The target is a molybdopterin-binding protein from Bacillota.

Target sequence: MGVWEKGGRDVINKAVIIPTGDELREGIVLDTDSPMIMQVLLSMNGRCNIIRNEPIADRENLITDCIEGYVFKSVDLIILIGGSGGGHRHSTTLGKDFTHSSLELLLEEKYSSELYGKNGHMWSKLLCGIIGNTMVINVPGPFQEARAAIEAFKKAYEQDEKDLKNINLKMMESVKAQYGV

Starting binder: MGIRVDTPEEREIARKYRPEFQELYDLNDEIMENDDEFSEAKRAELAKELKEALDELEEAMKKLEEKLR

Co-folded model of the target and the binder:
């Protein structure tokens, strides 16, 4: 039984952090998001078991295999960090990095929101959904945006928000605030 | 993703902090792998150690950002 069923659980007992991106594997980006997300998860539940998966290359099959493995183990929450969905993409159709496409293939119940910059480029795409008993979200790669997203998730969760759309919108509104919009 | 390091100099600076990240993850893994064996007192002790490691890493990241501006 997952954290999102009505009779049930108010506490995230087992969470997985999955950093994604070729740049993380190559050492071009230092993952400061994972320790921050661990702090937030522990502030929600001091007994939370947190698995930090080693960074996964930005390839659809690797990301989907990883998510499915943790769903099979019935973890309560999976948090994907990043992808290159913001800033450098000039497409409004499908997410062009594999993190977004992997989520869209796997999520059984889902909601997504998109943030676009002044020049029409997509800055961020956030998804929130459920697979089996596991909730899955992503956060943007930049530290300030990731922190804004996960803290909004914490706030919504602690207020017993159950609607995926509302959770997703609250996370995106917090991310938008980082851009001054 | 976190802090971007584009130049070889920036990458070398960032490499100094990778052992601290690994030490944090190793401590967290040890806690998870033995969670069902811990008394409440031991769990509280390890939670404190993990929090201290996270606080130390946060301070290290601030120093790194200052160097990278």
């Amino acid at each position: 039984m997952g954290v999102w069923e009505k009779g049930g659980r108010d506490v995230i007992n087992k969470a997985v952090i999955i950093p994604t991106g070729d740049e993380l594997r190559e050492g071009i980006v230092l993952d400061t998001d994972s320790p921050m997300i661990m702090q937030v998860l522990l502030s929600m539940n001091g007994r939370c078991n947190i698995i930090r998966n080693e960074p996964i290359a930005d390839r659809e099959n690797l990301i989907t295999d990883c998510i499915e493995g943790y769903v099979f183990k019935s973890v309560d929450l999976i948090i994907l960090i990043g992808g290159s969905g913001g800033g450098h993409r000039h497409s409004t159709t499908l997410g062009k990095d594999f993190t977004h496409s992997s989520l869209e293939l796997l999520l059984e119940e889902k909601y997504s929101s998109e943030l676009y910059g002044k020049n029409g480029h997509m800055w961020s795409k956030l998804l929130c959904g459920i697979i089996g008993n596991t909730m899955v979200i992503n956060v943007p790669g930049p530290f300030q945006e990731a922190r804004a997203a996960i803290e909004a998730f914490k706030k919504a969760y602690e207020q017993d928000e159950k609607d995926l759309k509302n959770i997703n919108l609250k996370m995106m509104e917090s991310v938008k605030a980082q851009y001054g919009v | 993703m976190g802090i971007r390091v584009d130049t070889p100099e920036e990458r070398e600076i960032a490499r100094k902090y990778r052992p601290e990240f690994q030490e944090l993850y190793d401590l967290n893994d040890e806690i998870m792998e033995n969670d069902d064996e811990f008394s409440e007192a031991k769990r509280a002790e390890l939670a404190k150690e993990l929090k201290e490691a996270l606080d130390e890493l946060e301070e290290a990241m601030k120093k790194l950002e200052e160097k990278l501006r």

None of these binders has been made or assayed, so every structure and outcome is a computed prediction.

The first round swaps binder M to L at position 1, G to T at 2 and R to Y at 18. M1 packs against target L24, V29 and G141 and hydrogen-bonds to D33 and G141. G2 also bonds to G141, while R18 bonds to the backbone of target G27 and rests on L30. The variant ranks far worse than the start. No reliable pose emerges, and the blame cannot be assigned to one swap.

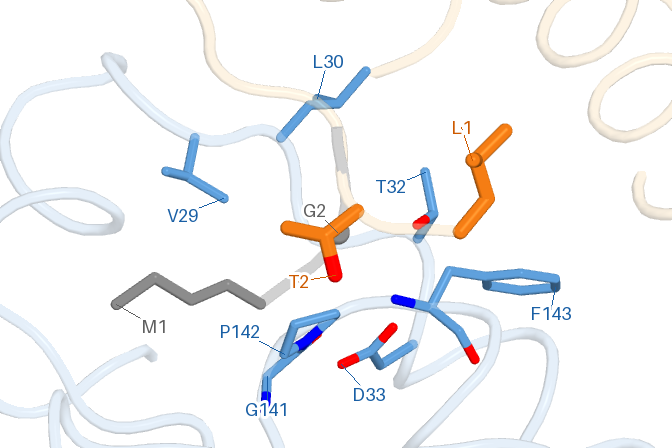
M to L at 1 and G to T at 2, laid onto the earlier pose near target V29, D33 and G141, with old side chains gray, new ones orange and target residues blue. Each close-up shows one of several predicted models, with close polar atoms joined by dashes; a bond that most other predictions lack is treated as absent in the text.

The next round swaps only M to G at position 1, removing the side chain that lies against target L24 and V29. This design ranks better and becomes the running best. G1 keeps the backbone bond to target G141, although binder G2 loses its own. Since contacts are lost, the gain may come from a smaller, more flexible terminus settling with less strain.

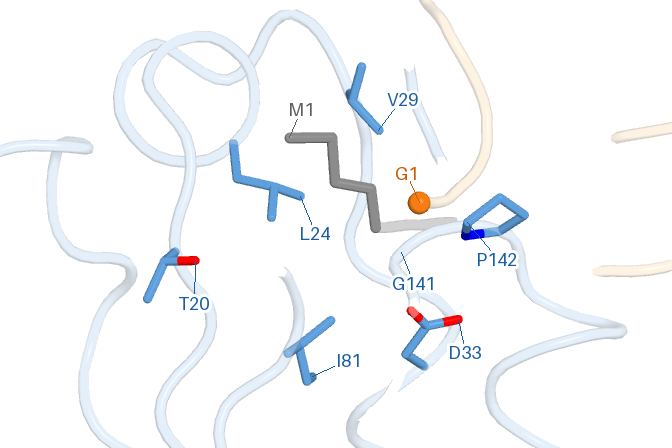
M to G at 1, near target L24, V29 and G141.

Next come R to L at position 4, V to I at 5 and M to Y at 32. R4 forms a salt bridge with target E23, V5 pairs its backbone with I28, and M32 packs on N49, I50 and I51. The combination ranks worse. I5 preserves the pairing, but L4 cannot form the bridge and Y32 packs only on target I51. Either change could contribute.

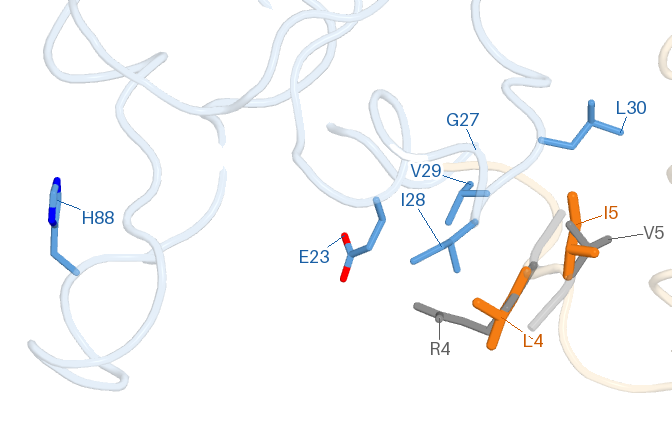
R to L at 4 and V to I at 5, near target E23, I28 and V29.

Another round swaps R to T at position 18, R to Q at 43 and E to N at 58. The old side chains hydrogen-bond to the target's G27 backbone, R47 backbone and Q39, respectively. A far worse ranking follows, with no dependable pose. All three replacements are shorter and may fall short of those partners.

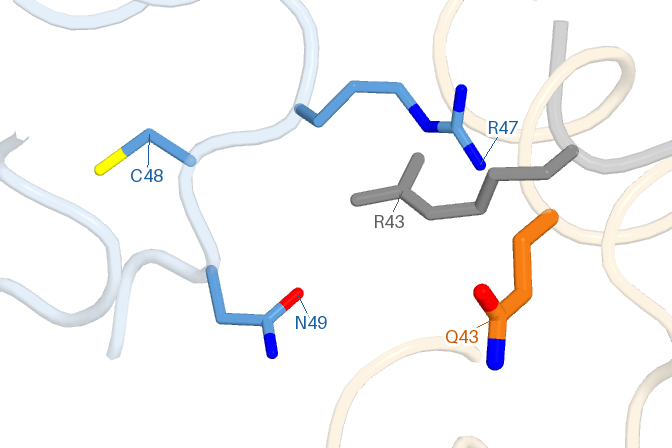
R to Q at 43, near target R47, C48 and N49.

G to F at position 2 is then combined with R to M at 18 and D to R at 35. G2 grazes target V29, L30 and T32, R18 holds G27 and L30, and D35 brushes N49. This variant ranks far worse and cannot be placed with confidence. Every variant lacking binder R18 has lost its pose, which suggests that the arginine matters, though it is never swapped alone.

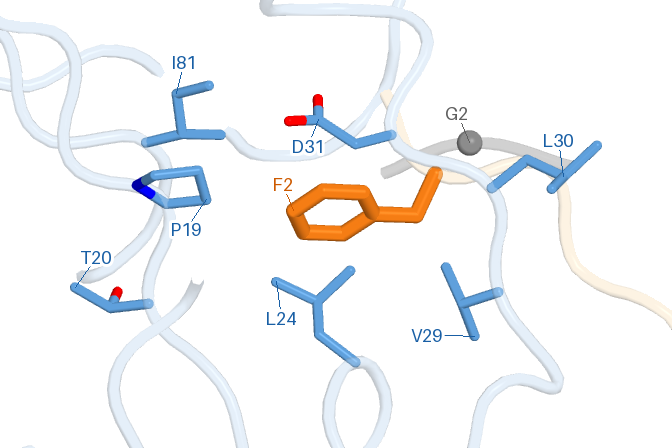
G to F at 2, near target L24, V29 and L30.

M to Y at position 32 now returns by itself, replacing the methionine that spans target N49 to I51. It ranks worse than the running best. Y32 touches N49 and I51 but not I50, and its rigid ring is probably too bulky for this strand.

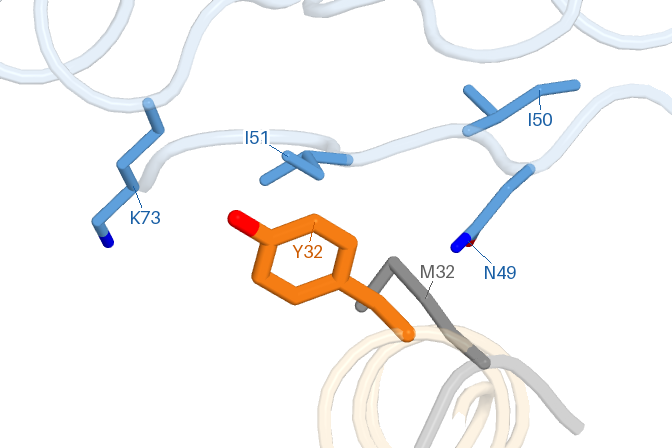
M to Y at 32, near target N49, I50 and I51.

The following round swaps I to A at position 3, F to R at 21 and E to Q at 40. I3 pairs with the backbone of target L30 and packs on T32, F21 rests on P35, and E40 skims R47. The ranking is about level, and the swaps are not kept. In a different pose, A3 makes only faint contacts, R21 bonds to the target's L30 backbone and packs on T32, and Q40 lies against R47. Gains and losses may cancel.

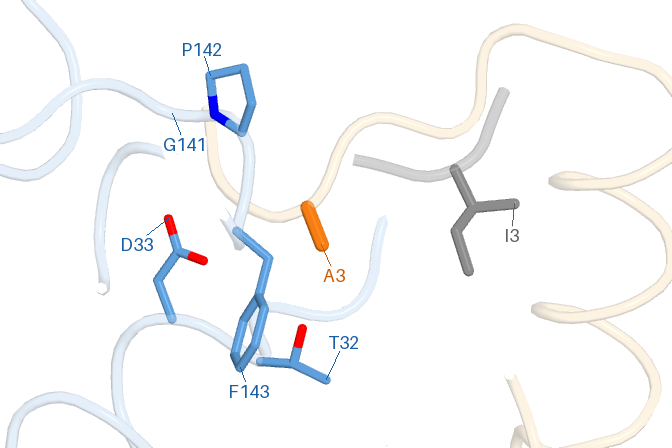
I to A at 3, with the old binder laid onto the new pose, near target T32, D33 and G141.

Then come G to L at position 1, G to A at 2 and D to E at 6. G1 bonds to target G141, G2 lightly touches V29, L30 and T32, and D6 grazes I28. The result ranks far worse. The G141 bond disappears, L1 and A2 merely brush target P142 to Q144, and E6 finds no stable partner. The added side chains may push the terminus out of its site.

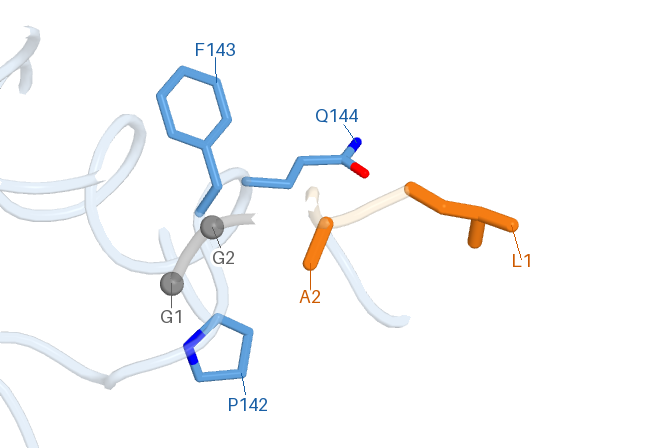
G to L at 1 and G to A at 2, with the old binder laid onto the new pose, near target P142, F143 and Q144.

A single swap, L to Y at position 54, replaces a leucine seated on target P35, M38 and Q39. The ranking hardly moves, so leucine stays. Y54 trades M38 for M36, and binder D55 loses its bond to target Q39. This helix face seems to accept a ring without rewarding it.

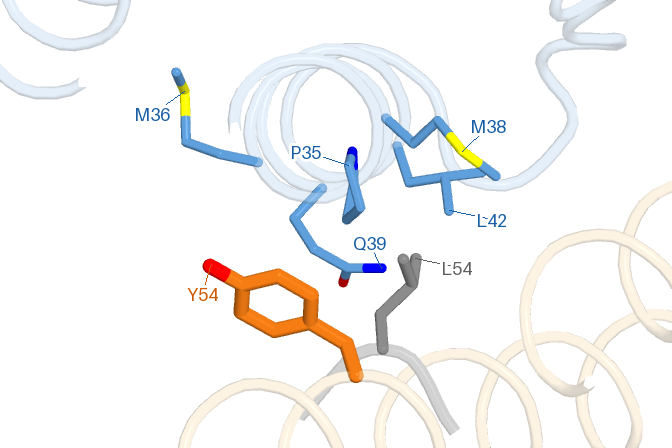
L to Y at 54, near target P35, M36, M38 and Q39.

The next swap is Y to L at position 17, where tyrosine has no lasting contact with the target. The design ranks far better and takes over as the running best. L17 packs on target L30, and binder G2 gains backbone bonds to D33, G141 and F143 as G1 releases G141. Leucine probably covers the hydrophobic L30 more snugly, which may help seat the terminus.

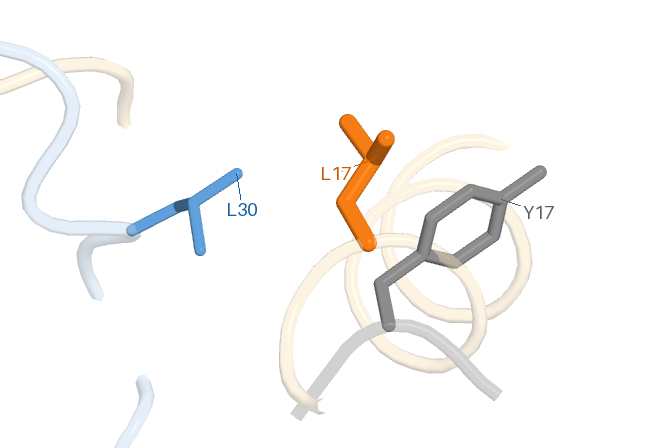
Y to L at 17, beside target L30.

P to A at position 19, A to L at 44 and A to G at 47 all replace residues with no consistent target contact. Together they rank better and are carried forward. L44 packs on target R47, G47 grazes G46, and binder R43 gains bonds to the backbone of target R47 and C48. A19 remains out of contact, though removing a proline may steady the first helix. No swap can be credited individually.

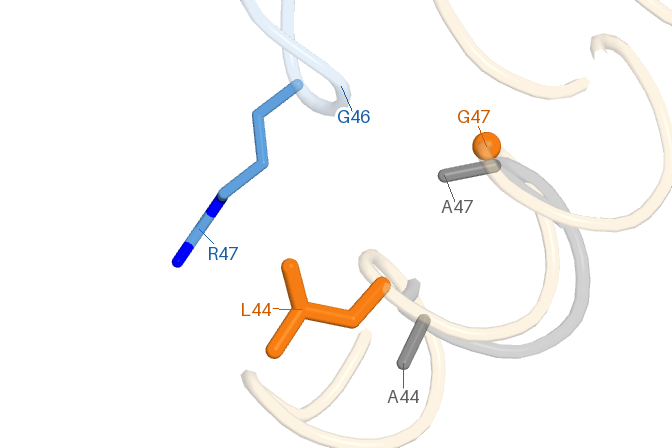
A to L at 44 and A to G at 47, with the old binder laid onto the new pose, near target G46 and R47.

A further round swaps A to D at position 14, where alanine packs on target L30. This one ranks far worse. D14 hardly reaches L30, and the three backbone bonds of binder G2 give way to bonds from G1. A carboxylate is probably costly to bury beside a leucine.

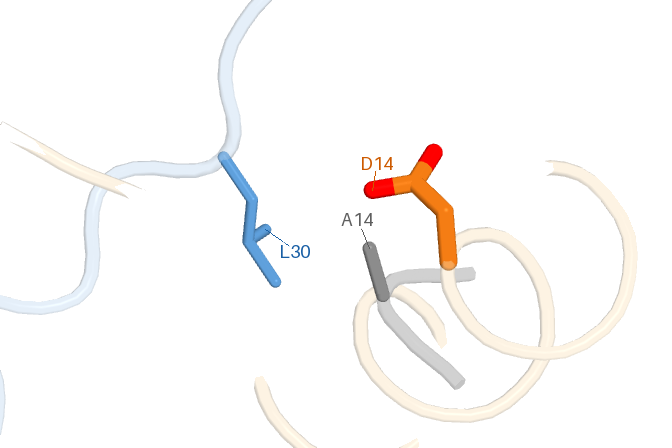
A to D at 14, beside target L30.

L to I at position 50 changes a residue that packs on target L42. The variant ranks worse. Isoleucine still reaches L42, yet the distant binder G2 loses its three bonds. Local contacts do not explain this, although branching close to the backbone may suit the helix less well.

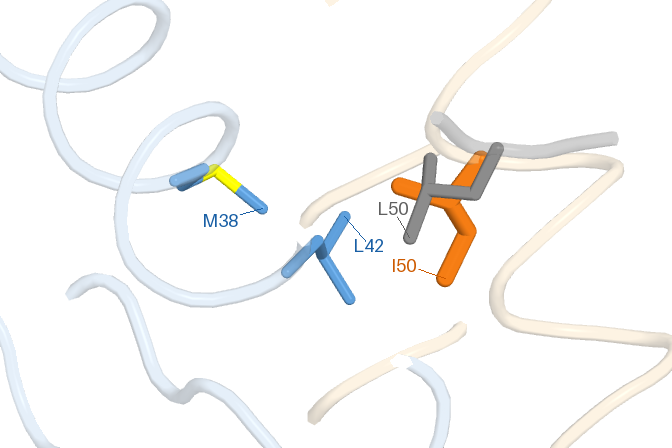
L to I at 50, near target M38 and L42.

G to H at position 1 is tried with D to S at 35 and E to H at 65. G1 is loosely surrounded by target residues including L24, V29 and I81, and D35 brushes N49. E65 packs on target F143, bonds to the Q144 backbone and forms a salt bridge with R147. The trio ranks far worse. H1 packs on target V29 and bonds to G141, but binder G2 loses D33 and F143. S35 changes little, while H65 contacts target T32 and F143 without the bridge. Crowding at the terminus and the lost charge pair are both plausible causes.

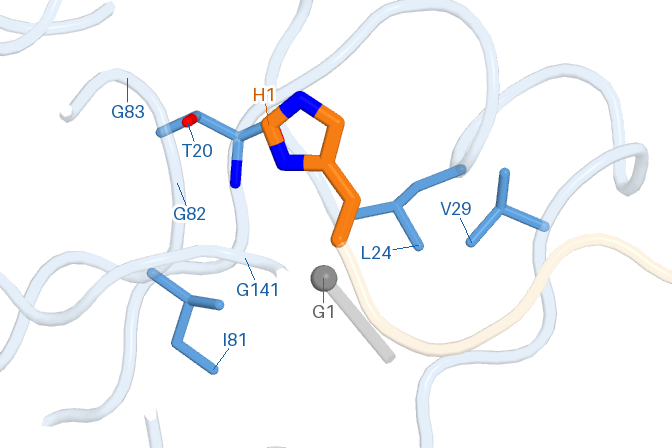
G to H at 1, near target L24, V29, I81 and G141.

Next are M to V at position 32, G to T at 47 and K to D at 62. M32 covers target N49 to I51, while the binder's G47 and K62 only graze target G46 and R147, respectively. The design ranks better, and all three swaps are kept. V32 packs only on N49, T47 still brushes G46, and D62 forms a salt bridge with R147. Replacing a like charge with an opposite one is an attractive explanation, but it is not tested alone.

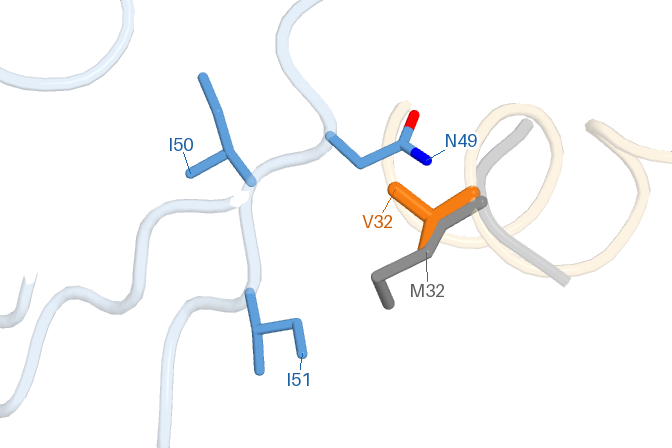
M to V at 32, near target N49, I50 and I51.

This design is the overall best and ranks far better than the start, with a confidently predicted interface. It carries G1, L17, A19, V32, L44, T47 and D62.

Final binder: GGIRVDTPEEREIARKLRAEFQELYDLNDEIVENDDEFSEAKRLELTKELKEALDELEEAMDKLEEKLR

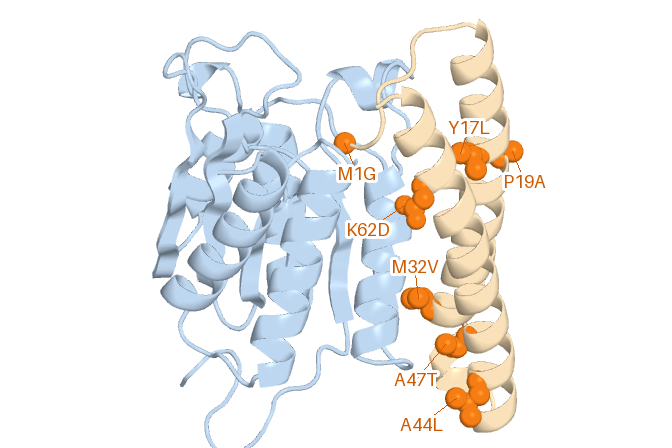
The final complex, with the target pale blue, the binder pale orange and side chains that differ from the start as orange spheres.

Against this target, the predictions favor a binder that begins with two glycines, letting G2 bond to target D33, G141 and F143 while binder I3 and V5 pair their backbones with target L30 and I28. They favor nonpolar cover for target L30, from binder A14, L17 and F21, with R18 reaching the target's G27 backbone. Binder L24, L50, L54 and M61 supply hydrophobic packing along the target helix bearing P35, M38 and L42.

Around this core, the favored design uses binder N28 and R43 to bond to the target backbone, and D55 and E58 to bond to target Q39. Its charges are complementary: binder R4 meets target E23, and binder E40 and D62 meet target R47 and R147. The single swaps argue against aspartate at 14, tyrosine at 17 or 32, isoleucine at 50 and methionine at 1. With less certainty, the combined swaps argue against other bulky residues at the first two positions and against giving up binder R18 or E65.